Researcher: The site on cobalt-precorrin-5A hydrolase sets a nonpolar helix face beside a strand with exposed backbone groups and a lysine. How does a nanobody cover the greasy surface while satisfying the polar groups next to it?

The target sequence is: MKTLTVGIGCRRNASGPQIESAVRAALALAGRSLDDVVAVATLESKAREPGIAGFCDQYALPLRTFTAGQIDALGEMPTPSGTVRALLGVDGICEPCALLALPGAMLIVPKTVLDGVTVAIASAP

The starting nanobody is: QWQLVESGGGLVQAGGSLRLSCTASGFTSSDYVMGWYRQTAGNEREWVALITSGGSTNYADSVKGRFTISRDNAKNTVYLQMNSLKPEDTAVYYCTAIVYDVKRRENVPYWGQGTPVTVSS

Modeller: With each chain numbered sequentially, not by an antibody scheme, binder Val33, Leu50 and Ile98 cover the target helix around Ala25, Ala28 and Leu29. The binder's CDR3 loop follows target Pro110 through Thr112, and its framework Tyr37 and Trp111 meet target Leu114. All structures and outcomes here are computed, so each verdict reflects a predicted interface rather than an experiment.

Researcher: Each round mutates the parent sequence, meaning the best binder so far. What comes of threonine 52 to isoleucine with asparagine 107 to proline?

Modeller: A large predicted loss. Binder Asn107 lies against target Leu29 and hydrogen-bonds to Thr112 and the backbones of Pro110 and Lys111, whereas binder Thr52 only grazes target Ala28. The variant has no reliable pose, but proline lacks both the side-chain amide and the backbone NH, which plausibly undoes that network.

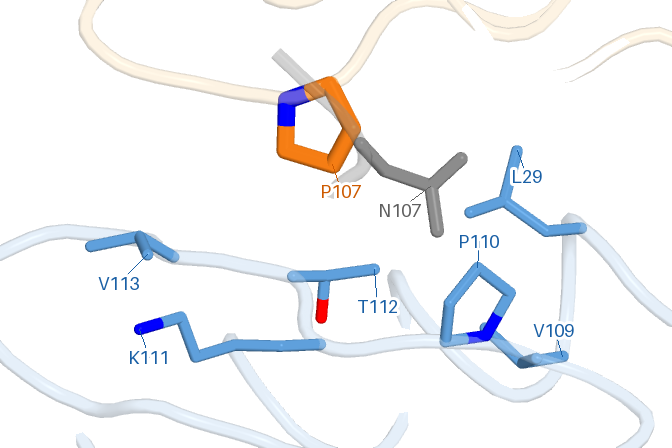
Asparagine 107 to proline near target Leu29 and Pro110 through Thr112, with the old side chain gray, the new one orange and target residues blue. The close-ups each come from a single predicted structure, whose polar contacts are dashed; some don't hold up in repeat predictions, and the text doesn't count them.

Researcher: And glutamate 106 to tryptophan with asparagine 107 to glutamate?

Modeller: The pair badly underperforms in silico, with no dependable placement. Binder Glu106 forms a salt bridge with target Lys111, which tryptophan cannot do, and glutamate at 107 lacks asparagine's side-chain hydrogen-bond donor. Either could be responsible.

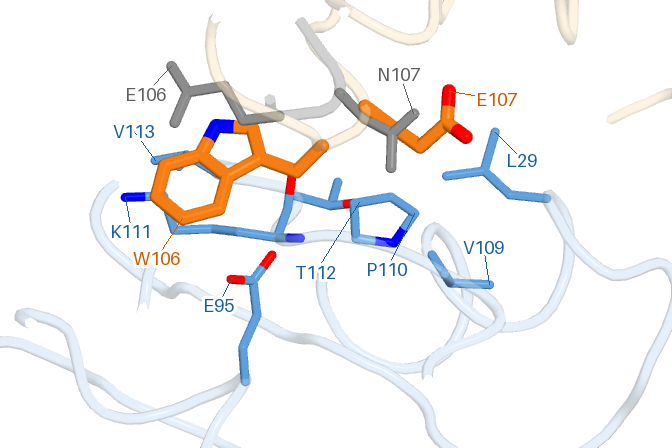
Glutamate 106 to tryptophan and asparagine 107 to glutamate, overlaid on the parent pose near target Lys111 and Thr112.

Researcher: What about valine 33 to tryptophan with glutamate 106 to tryptophan?

Modeller: This is predicted to destabilize the complex severely. The new geometry is uncertain, but the salt bridge to target Lys111 is forfeited, and a bulky indole may not fit where binder Val33 meets target Leu29.

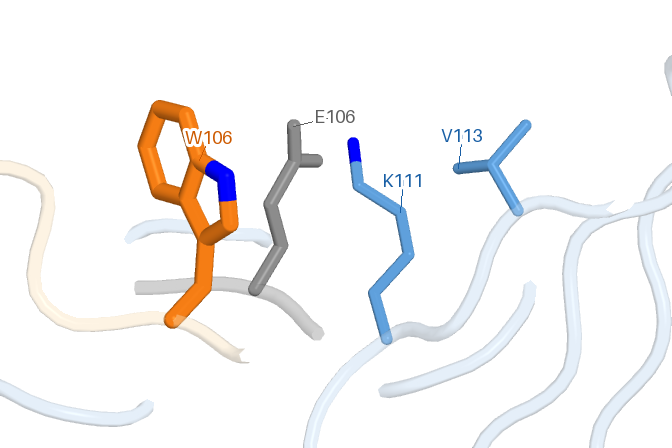
Glutamate 106 to tryptophan, overlaid on the parent pose beside target Lys111 and Val113.

Researcher: How do tyrosine 100 to asparagine and asparagine 107 to isoleucine fare?

Modeller: They bring a large predicted loss and no trustworthy pose. The ring of binder Tyr100 rests on target Pro110, a contact that a small amide probably replaces poorly. Isoleucine at 107 offers nonpolar surface but no side-chain hydrogen bonds.

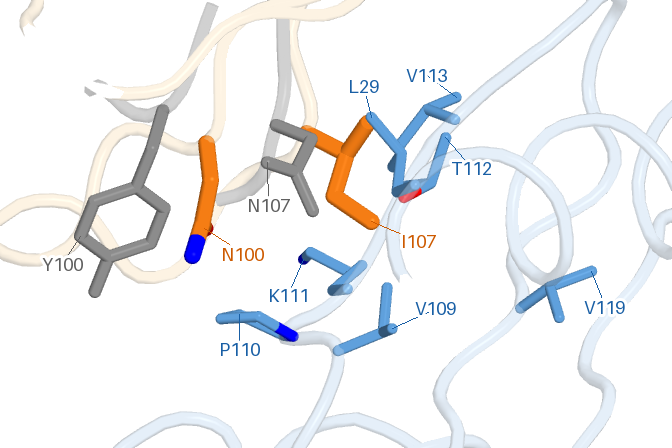
Tyrosine 100 to asparagine and asparagine 107 to isoleucine, overlaid on the parent pose near target Pro110 and Thr112.

Researcher: And glutamate 106 to glycine with asparagine 107 to tyrosine?

Modeller: That variant underperforms in silico. Glycine removes the charge facing target Lys111, and tyrosine is probably too long to reproduce asparagine's bonds. Without a reliable pose, it is unclear why the loss is more moderate than the previous ones.

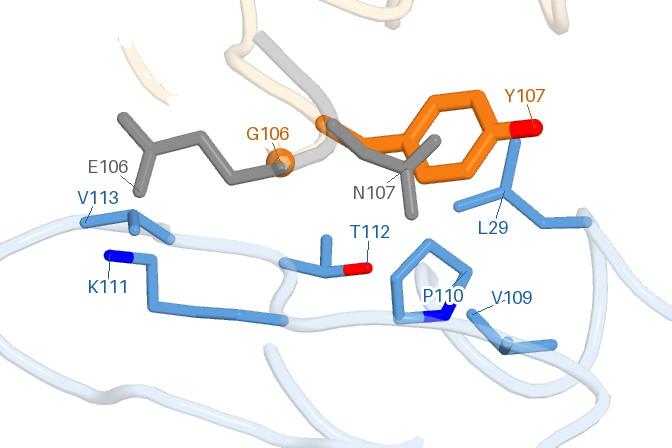
Glutamate 106 to glycine and asparagine 107 to tyrosine near target Leu29, Lys111 and Thr112.

Researcher: What about tyrosine 32 to aspartate with lysine 103 to serine?

Modeller: A large predicted gain, and this becomes the parent sequence. Neither position holds a steady target contact before or after. Elsewhere, binder Val33 gains target Ala28, binder Tyr37 meets target Ser21 and hydrogen-bonds to its backbone, and binder Leu50 loses target Ala25. Altered loop shape or charge may reseat the binder, but the contacts do not show how, or which mutation matters.

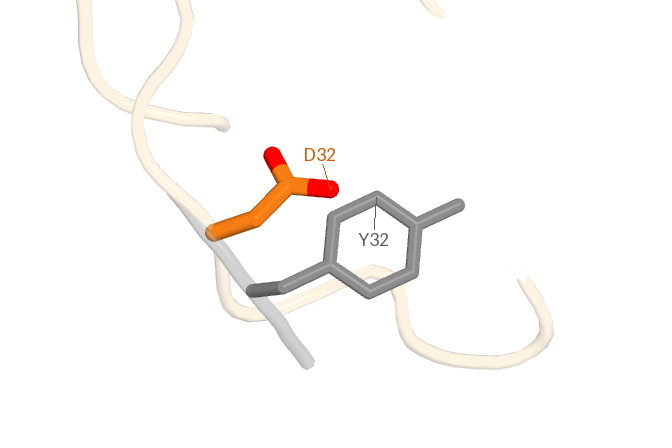
Tyrosine 32 to aspartate, with no target residue near enough to draw.

Researcher: With Asp32 and Ser103 carried forward, what do arginine 105 to glycine and valine 108 to lysine do?

Modeller: They are predicted to destabilize the complex greatly, leaving its arrangement uncertain. Binder Arg105 only skims the target around Leu88 and Gly89, and binder Val108 brushes target Val113. Such light contacts explain little, though these residues may help hold CDR3 in shape.

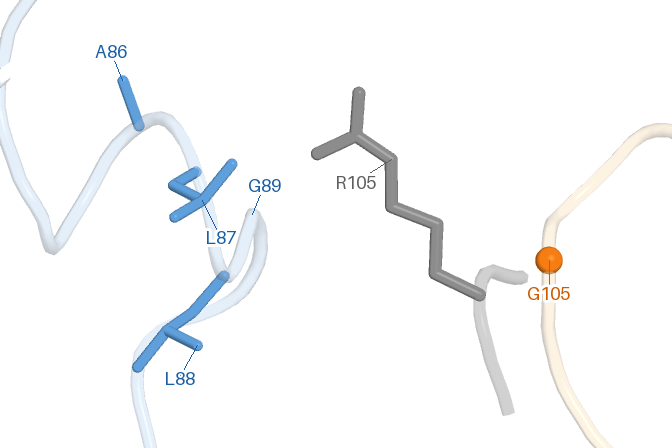
Arginine 105 to glycine, overlaid on the parent pose beside target Ala86 through Gly89.

Researcher: And asparagine 58 to arginine with valine 108 to leucine?

Modeller: The predicted loss is large, with no credible pose. Binder Asn58 and Val108 make only glancing contact with target Ala28 and Val113, respectively, so the cause is unclear. Arginine might be repelled by nearby target Arg32, and leucine favors an extended backbone less than valine does.

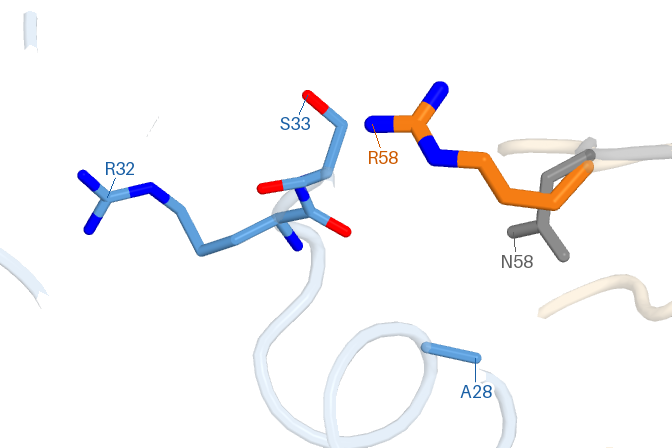
Asparagine 58 to arginine, overlaid on the parent pose near target Ala28, Arg32 and Ser33.

Researcher: What comes of isoleucine 98 to leucine with tyrosine 100 to histidine?

Modeller: In silico, it underperforms by a wide margin. Binder Leu98 keeps target Ala25 and Leu29 and adds Thr112, but binder His100 scarcely reaches target Pro110. Binder Asn107 also loses its bond to that proline's backbone, while binder Arg105 gains one to the backbone of target Leu87. A looser hold around target Pro110 may outweigh the additions.

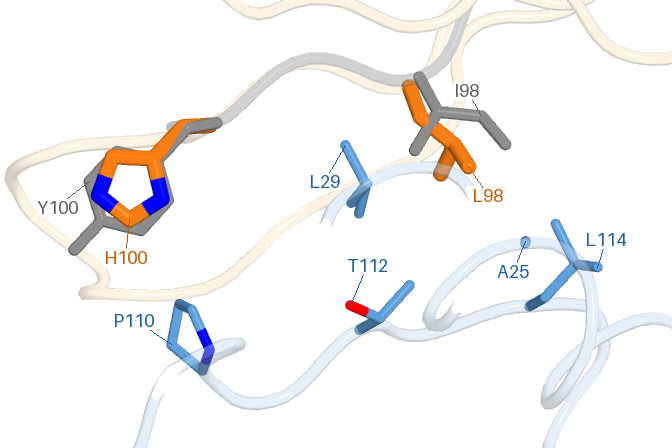
Isoleucine 98 to leucine and tyrosine 100 to histidine near target Ala25, Leu29, Pro110 and Thr112.

Researcher: How about arginine 105 to glycine with proline 109 to asparagine?

Modeller: A large predicted loss, and the binder cannot be placed reliably. Binder Pro109 sits against target Leu114 and restricts its own backbone. Removing it while introducing glycine could cost both nonpolar contact and loop rigidity.

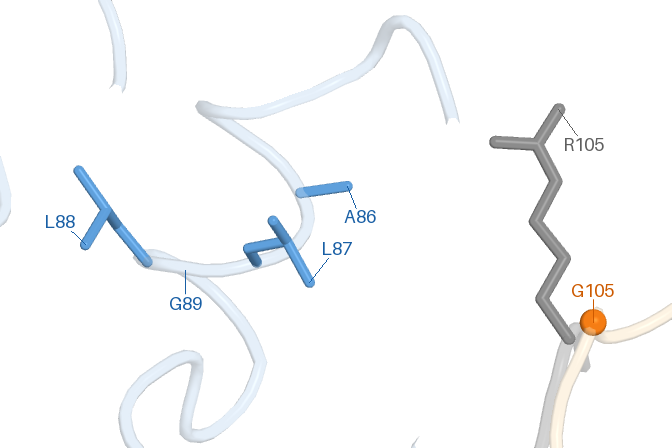
Arginine 105 to glycine beside target Ala86 through Gly89.

Researcher: And valine 33 to leucine with isoleucine 98 to leucine?

Modeller: The prediction is essentially unchanged, so the parent sequence stays. Binder Leu33 keeps target Ala28 and Leu29 and adds Ala25, while binder Leu98 trades target Ala25 and Leu29 for Thr112. One leucine may cover what the other vacates. Binder Tyr37 loses its packing against target Ser21, and binder Asn107 its bond to target Pro110, suggesting that this bond alone is dispensable.

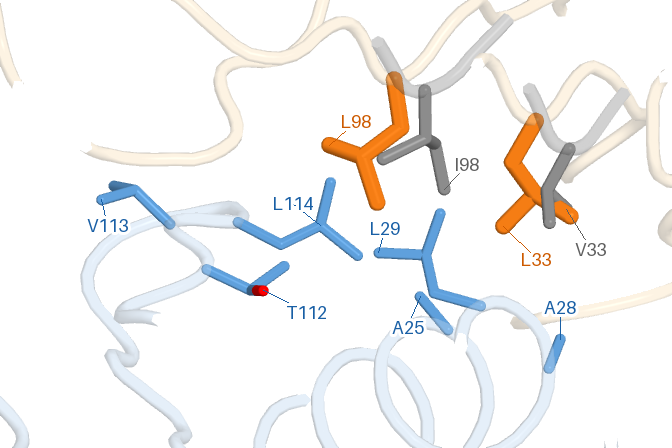
Valine 33 to leucine and isoleucine 98 to leucine near target Ala25, Ala28, Leu29 and Thr112.

Researcher: What do tyrosine 100 to threonine and glutamate 106 to aspartate do?

Modeller: Together they are predicted to destabilize the complex sharply, and no clear pose emerges. Threonine has no ring to lay over target Pro110. Aspartate keeps the charge but, being one carbon shorter, may reach target Lys111 poorly.

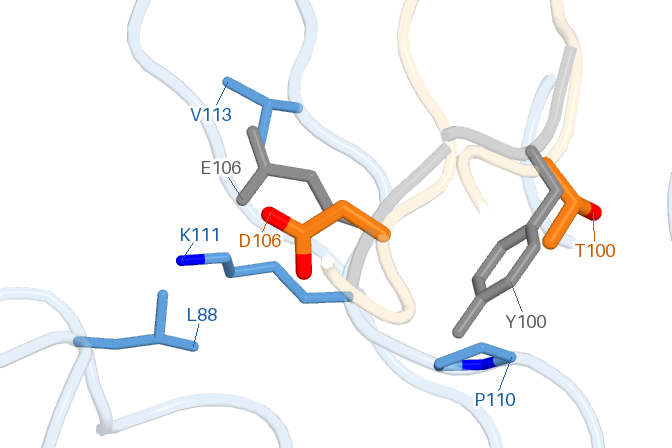
Tyrosine 100 to threonine and glutamate 106 to aspartate near target Pro110 and Lys111.

Researcher: And arginine 105 to threonine with asparagine 107 to isoleucine?

Modeller: This heavily underperforms in silico, without a dependable pose. In the current parent, binder Asn107 pairs its backbone with target Lys111 and Val113, besides bonding to Pro110 and Thr112. Losing its amide could unsettle that arrangement, although shortening the lightly engaged binder Arg105 may contribute.

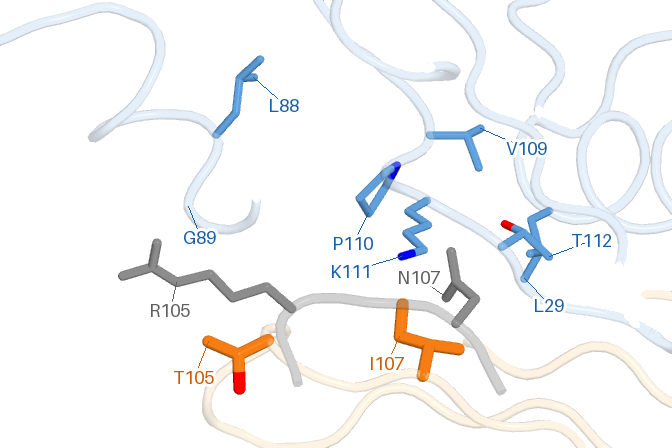
Arginine 105 to threonine and asparagine 107 to isoleucine, overlaid on the parent pose near target Leu88, Pro110 and Thr112.

Researcher: What about glutamate 106 to aspartate with valine 108 to glutamate?

Modeller: The result is a large predicted loss, with the geometry unresolved. The shorter acid may strain the salt bridge to target Lys111, while binder Glu108 puts a charge where valine lightly meets nonpolar target Val113.

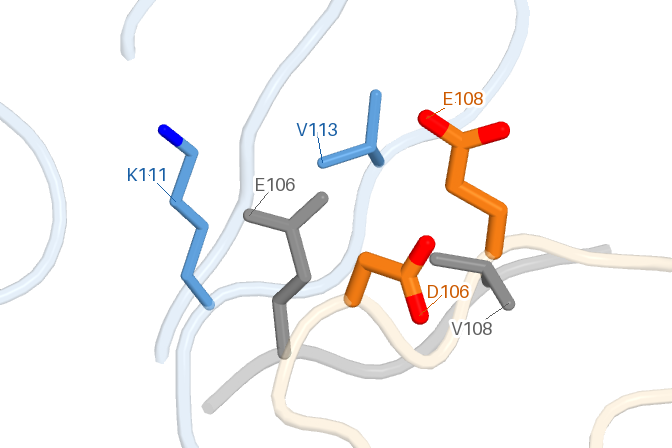
Glutamate 106 to aspartate and valine 108 to glutamate, overlaid on the parent pose beside target Lys111 and Val113.

Researcher: How do valine 33 to tyrosine and proline 109 to valine fare?

Modeller: They underperform markedly in silico. Binder Val109 still meets target Leu114, and binder Tyr33 keeps target Leu29 but loses Ala28. Binder Tyr37 lets go of target Ser21, and binder Ile98 of target Ala25, though binder Arg105 gains a bond to the backbone of target Leu87. The larger ring may be wedging the binder off the helix.

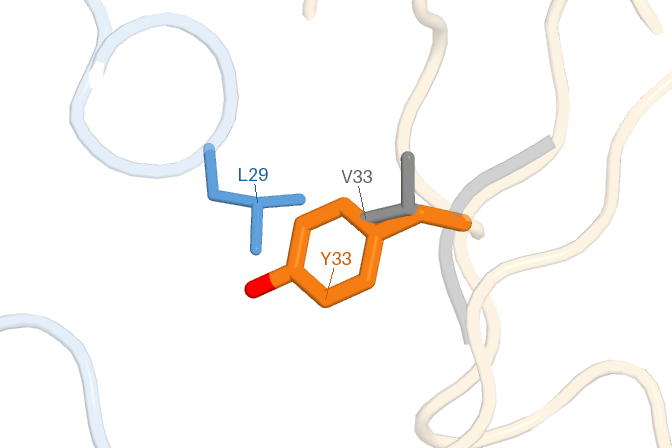
Valine 33 to tyrosine beside target Leu29, with the parent binder overlaid on the new pose.

Researcher: And tyrosine 100 to phenylalanine with glutamate 106 to serine?

Modeller: A large predicted loss, with no reliable placement. Phenylalanine retains a ring for target Pro110, whereas serine cannot form a salt bridge with target Lys111. That makes the lost charge the likelier cause, though the tyrosine hydroxyl could matter too.

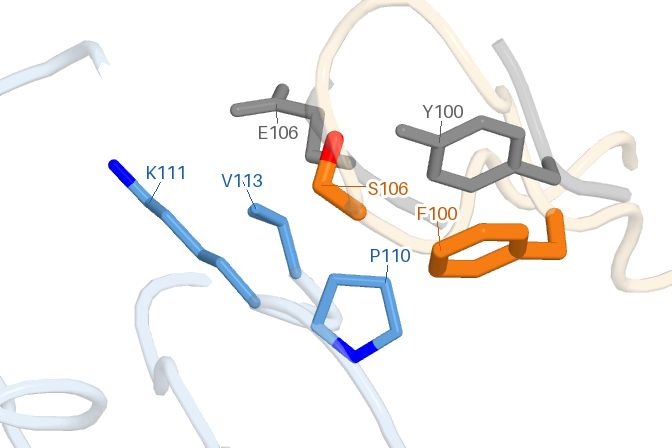
Tyrosine 100 to phenylalanine and glutamate 106 to serine, overlaid on the parent pose near target Pro110 and Lys111.

Researcher: What comes of aspartate 31 to isoleucine with threonine 52 to asparagine?

Modeller: It outperforms the parent sequence in silico, and both mutations are kept. Where binder Thr52 only grazes target Ala28, Asn52 hydrogen-bonds to that residue's backbone, plausibly because its amide reaches a free carbonyl near the helix end. Binder position 31 has no steady contact either way, but may act indirectly. Binder Asp32 now meets target Leu29 and binder Glu106 meets target Val113, while binder Trp47 loses a backbone hydrogen bond to target Ser21.

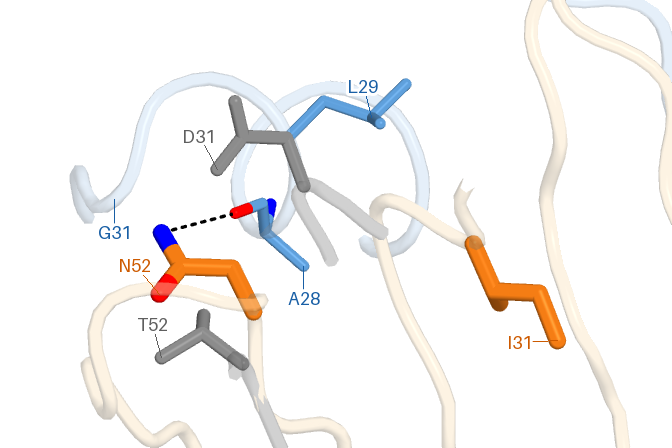
Aspartate 31 to isoleucine and threonine 52 to asparagine, with target Ala28, Leu29 and Gly31.

Researcher: Which variant ranks highest overall?

Modeller: The one carrying Ile31, Asp32, Asn52 and Ser103, a large predicted gain over the start with a confidently modelled interface.

Its sequence is: QWQLVESGGGLVQAGGSLRLSCTASGFTSSIDVMGWYRQTAGNEREWVALINSGGSTNYADSVKGRFTISRDNAKNTVYLQMNSLKPEDTAVYYCTAIVYDVSRRENVPYWGQGTPVTVSS

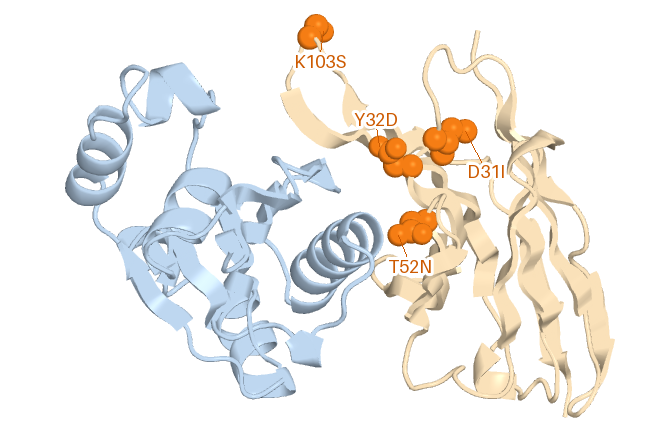
The whole final complex, with the target pale blue, the binder pale orange and side chains that differ from the start as orange spheres.

Researcher: So what does this target want from a binder?

Modeller: Because the mutations come in pairs, individual preferences are inferences. Along the strand, the predictions favor a binder with tyrosine at 100 over target Pro110, glutamate at 106 reaching target Lys111, and asparagine at 107 hydrogen-bonding through both amide and backbone. Binder Tyr37, Pro109 and Trp111 cover target Leu114.

On the helix, they favor moderate aliphatic side chains at binder 33 and 98 against target Ala25, Ala28 and Leu29. Polar contacts flank these, from binder Asn52 to the backbone of target Ala28 and from binder Tyr37 to that of target Ser21.

They disfavor variants with aromatics at binder 33, a shorter or uncharged residue at 106, or replacements at 100 or 107. Light contact is no guarantee of tolerance, since every pair touching binder 58, 105 or 108 brings a predicted loss. The predicted gains come from changing the rim of the interface while leaving its core residues intact.